# A nanobody against an Actinomycetes acetyltransferase

We began with a nanobody that had no well-defined position on its target, an acetyltransferase from Actinomycetes. However plausible they seem, all the structures and binding effects here were computed, and none was measured.

The target: MHALDPSALSHESVTFFTAREDGALLGCGALKEIDAQQGEIKSMRTISAARGRGVAALVLTRIVDVARQRRYERLCLETGTEHFFAPARRLYSRNGFTECEPFGDYLPDPNSVFMSRVLNAEG

The starting design: DVQLVESGGGLVQAGGSLRLSCAASGFTFSFYVMYWGRQAPGKGREWVSGINARGTKTAYASSVKGRFTISRDNAKNTLYLQMNNLKPEDTALYYCVKLKSGPRYYDLLDDKYAYWGQGTQVTVSS

The predicted pose of the binder on its target:
């Protein structure tokens, strides 16, 4: 299945997202289905020239919206432990993600930080 | 509250088989890595096996690899341990284990960082 709009594109349970300005790609991300209750955020990228402009936050907001529409109970992600990844960890924390145990197909890994956000939680 | 209830233990002759079960409640079982641990009489706790949340990757202590198989049924909130070719040194109290939320590197053998069930006794006679 192929489409030009990444939010409508699906391939093997993966939906791709882009952020563009005047047709130019500024950043991207993906939402992979883990199961009926969970999605995984993957492939978050922002081009160097667009850093510091809120591109990653915009893409993340779109991913969260789609995850809610799909009625996932939570969104999950894996990122790095090194200080190089600290900005990414702060972005996710600001957007309601907290550290969690490994999810899906992951096992504990000293180079990985796992984070999740509960969606539509009632209690 | 997290509850882990093990069953399926018993007395078996060396070379025999047993299948342990762990009924889990108080958390969304399918979200979490799960483990089996054991404690032989007069000895400390030891890790036996682990399985990722989806059930697609497993790990085993060297002493049981090839003889024990961990599995899970996420629809039934149940963890299993199939134990084949049992040996007297496998005699122990067997526990289902879930890590608590917290630091990225934690010791599952320490109650501070893990929930351990009540255990089910496995006794292997020679």
């Amino acid at each position: 299945m192929h489409a030009l709009d990444p939010s409508a594109l699906s391939h093997e349970s993966v939906t791709f997202f882009t952020a563009r300005e005047d047709g130019a790609l500024l950043g991207c991300g993906a939402l992979k289905e883990i199961d009926a209750q969970q999605g995984e955020i993957k492939s978050m990228r922002t081009i160097s020239a667009a850093r510091g402009r809120g591109v990653a936050a915009l893409v993340l907001t779109r991913i969260v919206d789609v995850a809610r529409q799909r009625r996932y109970e939570r969104l999950c992600l894996e990122t790095g432990t090194e200080h190089f990844f600290a900005p990414a960890r702060r972005l996710y924390s600001r957007n309601g993600f907290t550290e969690c145990e490994p999810f899906g197909d992951y096992l504990p890994d000293p180079n990985s930080v796992f984070m999740s956000r509960v969606l539509n939680a009632e209690g | 509250d997290v509850q882990l209830v093990e069953s399926g233990g018993g007395l078996v002759q060396a070379g025999g088989s047993l299948r342990l079960s762990c009924a889990a409640s108080g958390f969304t079982f399918s979200f979490y890595v799960m483990y089996w641990g054991r404690q032989a009489p007069g000895k400390g706790r030891e890790w036996v096996s682990g399985i990722n949340a989806r059930g697609t990757k497993t790990a085993y202590a060297s002493s049981v690899k090839g003889r024990f198989t961990i599995s899970r049924d996420n629809a039934k909130n149940t963890l299993y341990l199939q134990m084949n070719n049992l040996k007297p040194e496998d005699t122990a109290l067997y526990y289902c284990v879930k890590l608590k939320s917290g630091p990225r590197y934690y010791d599952l053998l320490d109650d501070k960082y893990a929930y351990w069930g009540q255990g089910t006794q496995v006794t292997v006679s020679s």

Numbering runs sequentially along each chain, without an antibody scheme. Every mutant was made from the working design, the best nanobody up to that point.

## F to Y at 31, K to H at 57, Y to H at 106

The first mutant combined F to Y at position 31, K to H at position 57 and Y to H at position 106, one substitution per CDR, and was inferior by the score. Neither version could be placed reliably, so no contact explained why.

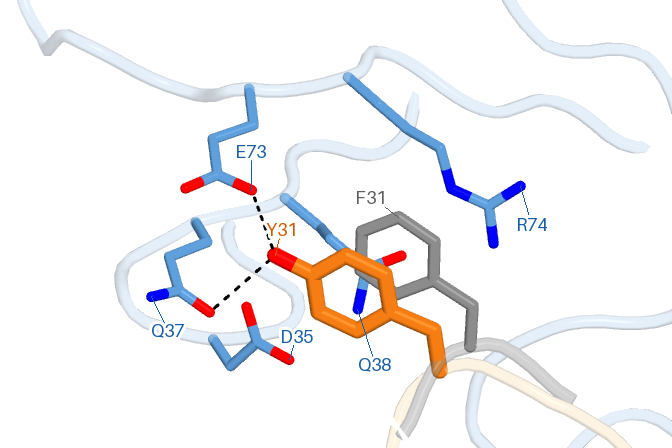
F to Y at position 31 near target Q38, E73 and R74, with the old side chain gray, the new orange and the target blue. Dashes in these pictures mark polar contacts in a single prediction; only those that persist from model to model count as bonds in the text.

## S to D at 30, Y to M at 32

In CDR1, S to D at position 30 with Y to M at position 32 was predicted to impair binding. The placement remained uncertain, and the starting design stayed.

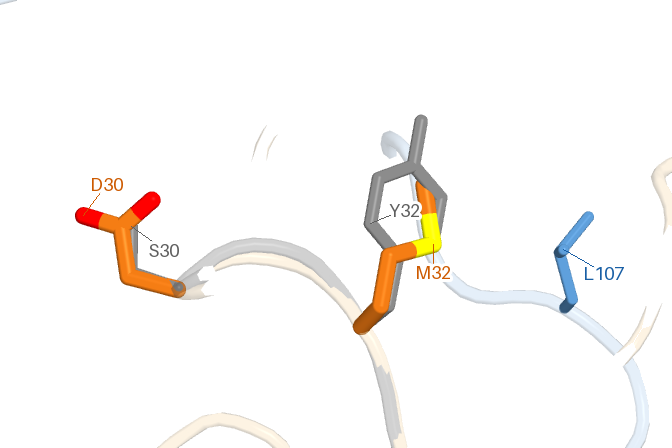
The substitutions at 30 and 32 with target L107, the old binder laid onto the new pose.

## F to W at 31, Y to S at 32, S to P at 101

Next came F to W at position 31, Y to S at position 32 and S to P at position 101. Superior by the score, this mutant became the working design.

Now we had a definite pose. The broad ring of binder W31 lay against target Q38 and R74, and the hydroxyl of binder S32 hydrogen-bonded to target E101. The CDR3 proline made no consistent contact, though it may have stiffened its loop. None could be credited alone.

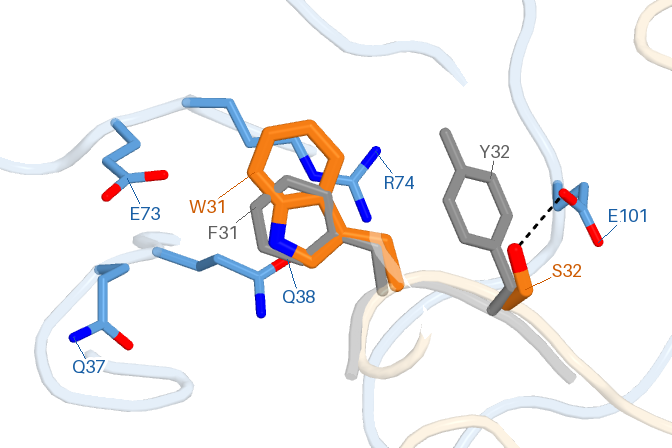
The substitutions at 31 and 32 near target Q38, R74 and E101.

## V to T at 33, K to R at 98

V to T at position 33 with K to R at position 98 was far inferior by the score. Binder V33 had rested on target P102, and binder K98 had formed a salt bridge with target E101; the mutant had no dependable pose. Perhaps a hydroxyl suited the nonpolar proline poorly, or arginine kept the charge but spoiled the geometry.

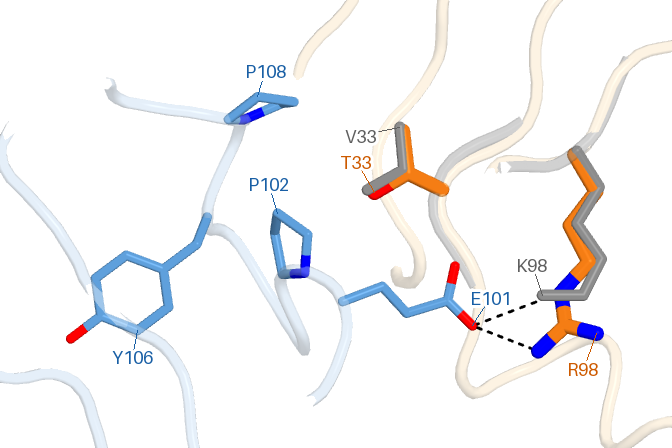
The substitutions at 33 and 98 near target E101 and P102.

## R to V at 54, K to G at 98, L to I at 99

Together, R to V at position 54, K to G at position 98 and L to I at position 99 were predicted to impair binding severely. The pose became uncertain, plausibly because two salt bridges were removed: binder R54 with target D105, and binder K98 with target E101. Binder L99 had only grazed that glutamate.

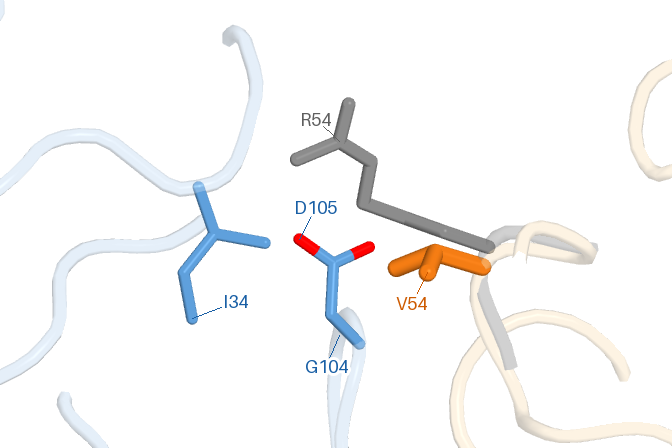
R to V at position 54, laid onto the earlier pose beside target I34, G104 and D105.

## N to S at 52, R to G at 104

N to S at position 52 with R to G at position 104 was far superior by the score, and both were carried forward.

Binder N52 had touched target D105 and L107 and hydrogen-bonded to that aspartate's backbone; serine kept only the packing against the aspartate. In CDR3, the arginine had merely brushed target E99, whereas glycine hydrogen-bonded to it through the backbone. Smaller residues may have let the loops settle better, but neither substitution was tested alone.

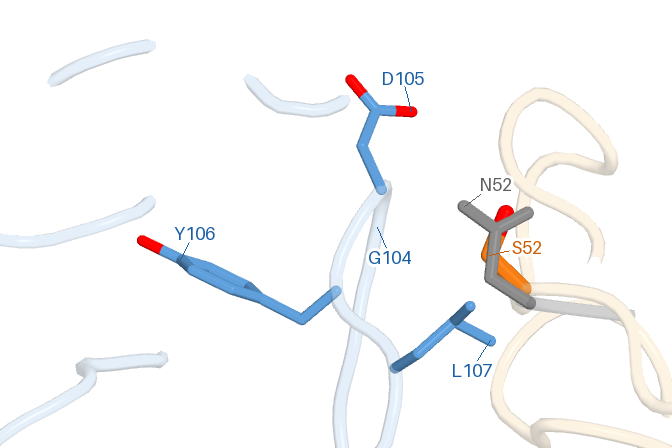
N to S at position 52 near target D105 and L107.

## A to S at 53

On its own, A to S at position 53 was predicted to impair binding. The alanine had packed against target F103 and shared a backbone-to-backbone hydrogen bond with target G104. Serine still bonded to that glycine's backbone but lost the phenylalanine contact, and binder R54 stopped packing against target D105. A nonpolar methyl apparently suited this spot better.

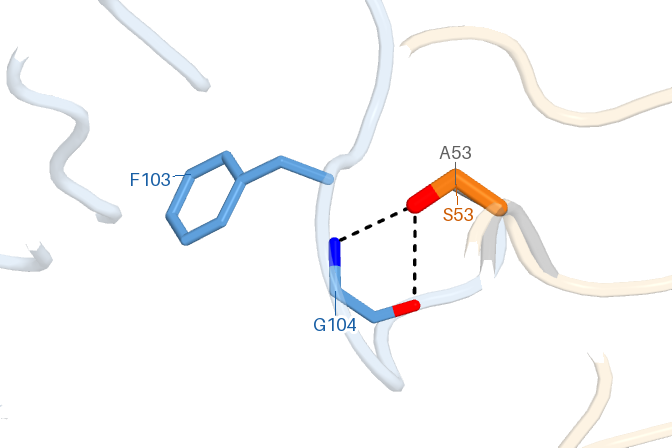
A to S at position 53 beside target F103 and G104.

## Y to F at 35

Y to F at position 35 was predicted to improve binding and entered the working design. Tyrosine had scarcely reached target P108, while phenylalanine sat against it. Dropping the hydroxyl probably let the two nonpolar rings meet more closely.

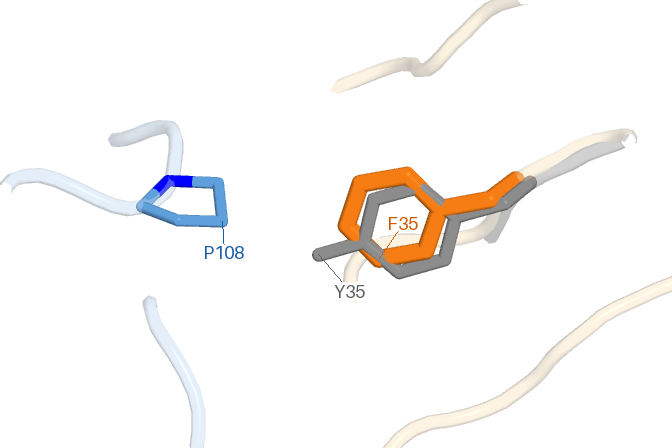
Y to F at position 35 beside target P108.

## T to N at 56, Y to D at 106

The mutant with T to N at position 56 and Y to D at position 106 was far inferior by the score. Asparagine preserved threonine's hydrogen bond and packing with target D105, but aspartate lost tyrosine's contact with target P110, making the missing ring the likelier cause. New contacts from binder P101 and P103 to target C100 and E99, respectively, did not compensate.

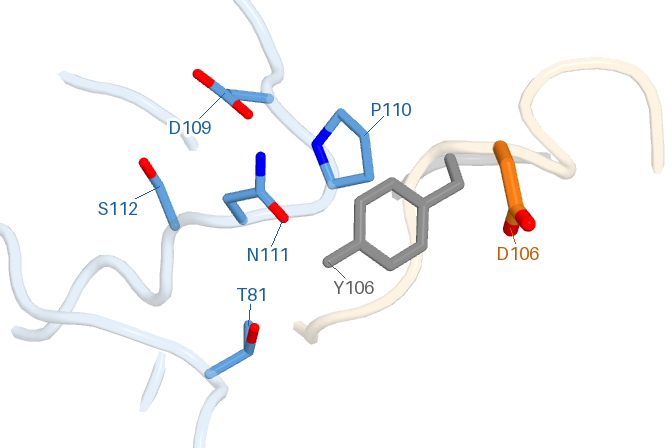
Y to D at position 106 near target D109 and P110.

## S to Y at 52, K to Y at 57, Y to E at 106

S to Y at position 52, K to Y at position 57 and Y to E at position 106 were jointly predicted to impair binding greatly. No reliable pose remained. Two added rings may have crowded CDR2 where it had met target D105 and L107, and glutamate offered no aromatic face to target P110.

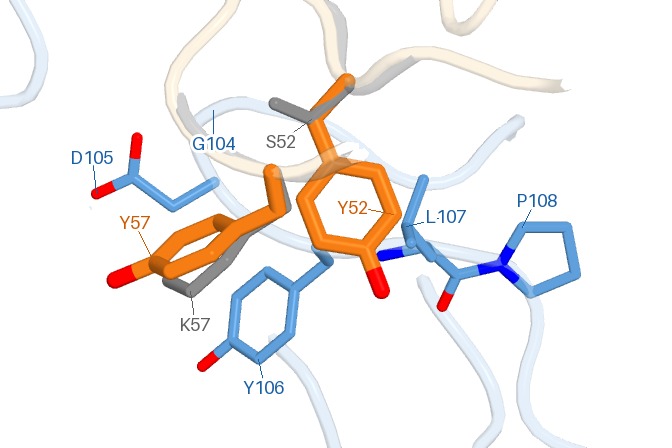
The substitutions at 52 and 57, laid onto the earlier pose near target D105 and L107.

## W to V at 31, T to R at 56

With W to V at position 31 and T to R at position 56, the nanobody was far inferior by the score. Tryptophan had covered target Q38, E73 and R74, its backbone hydrogen-bonding to the last; the smaller valine only skimmed target Q38 and P102. Arginine still touched target D105, but without threonine's hydrogen bond. Either loss could have mattered.

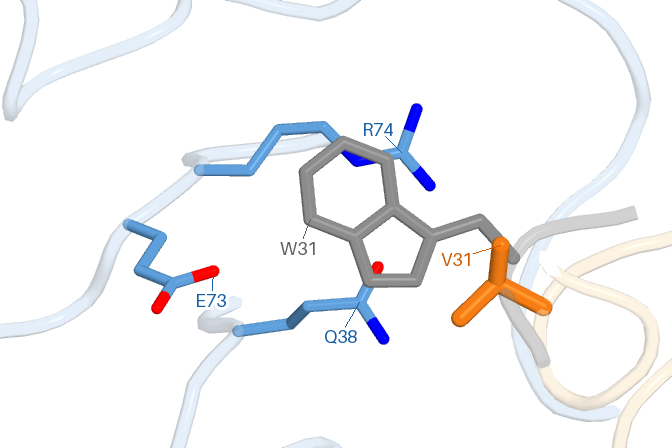
W to V at position 31 near target Q38, E73 and R74.

## I to M at 51

I to M at position 51 left predicted binding essentially unchanged and was not kept. Both hydrophobic residues made only glancing contact with target L107, so little seemed to depend on the choice.

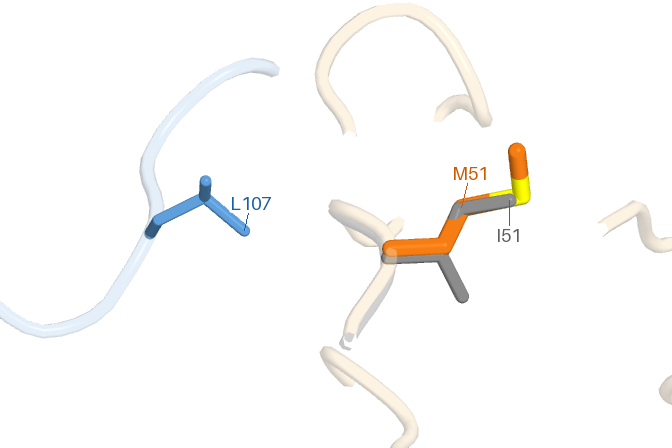
I to M at position 51 near target L107.

## G to H at 102, Y to H at 105

G to H at position 102 with Y to H at position 105 was about level by the score, so the working design stood. The glycine had hardly touched target E99, but the tyrosine had lain against target P108 and F114 and hydrogen-bonded to the backbone of target S112. Neither histidine held a contact, and the contacts did not explain why this cost so little.

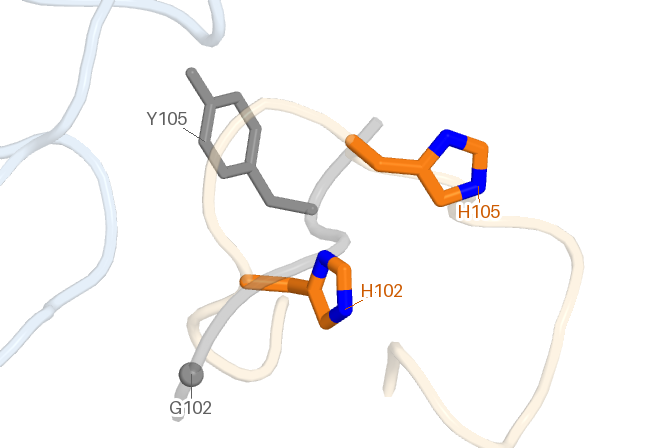
The substitutions at 102 and 105, the old binder laid onto the new pose, with no target residue near enough to draw.

## D to S at 111

D to S at position 111 was roughly neutral by the score and was not adopted. Neither residue engaged the target consistently.

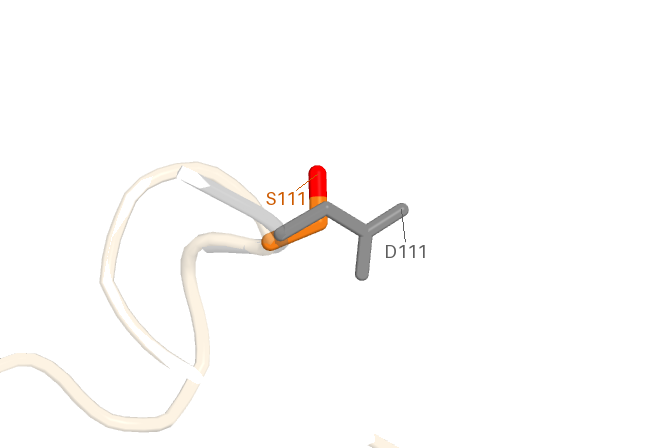
D to S at position 111, with no target residue near enough to draw.

## S to K at 32, F to Y at 35, G to Y at 50

S to K at position 32, F to Y at position 35 and G to Y at position 50 were predicted to impair binding sharply. The pose was no longer trustworthy. Lysine removed the hydroxyl that had bonded to target E101, and a ring at binder position 50 may have lacked room. Tyrosine at 35 had earlier allowed a definite pose, so that reversal probably was not the whole cause.

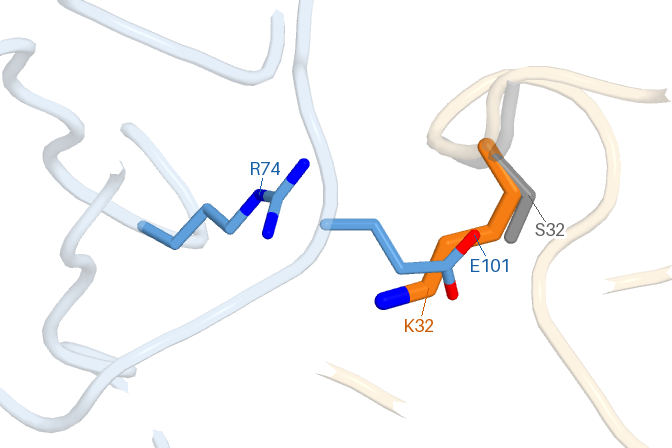
S to K at position 32, laid onto the earlier pose near target R74 and E101.

## The final design and what the target wanted

The best design was the one completed by Y to F at position 35, which also carried W31, S32, S52, P101 and G104. It was confidently placed and far superior to the start by the score.

Its sequence: DVQLVESGGGLVQAGGSLRLSCAASGFTFSWSVMFWGRQAPGKGREWVSGISARGTKTAYASSVKGRFTISRDNAKNTLYLQMNNLKPEDTALYYCVKLKPGPGYYDLLDDKYAYWGQGTQVTVSS

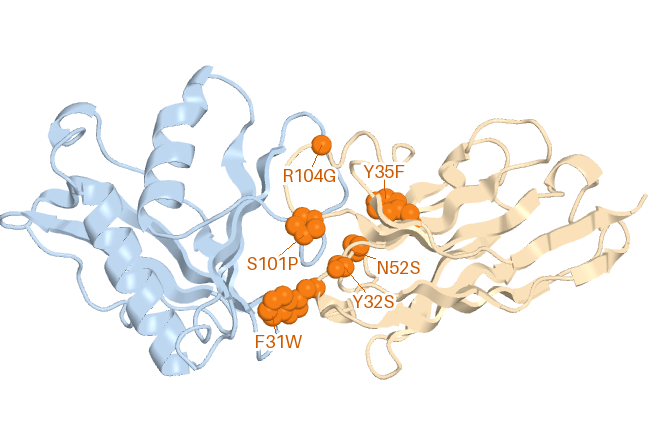
The final complex, target pale blue and binder pale orange, with side chains that differ from the start as orange spheres.

So what did the predictions favor? They favored a binder that followed the target's acidic, proline-rich loop from E99 to P110. Positive side chains at binder positions 98 and 54 paired with target E101 and D105, respectively, supported by small hydroxyl residues at binder 32 and 56.

Nonpolar surfaces met the prolines: binder V33 on target P102, binder F35 on target P108, and binder Y106 on target P110. Beside the loop, a large aromatic at binder 31 covered target Q38, E73 and R74. Small residues suited binder 52, 53 and 104, while binder K57 lay along target D105 and L107. Binder Y105 made several contacts yet appeared replaceable.

The clearest advice, from single substitutions, was to avoid adding a hydroxyl at binder 35 or 53. Less certainly, since those substitutions came in groups, the predictions also disfavored disturbing the salt bridges, removing the rings at binder 31 and 106, and crowding CDR2 with bulky side chains.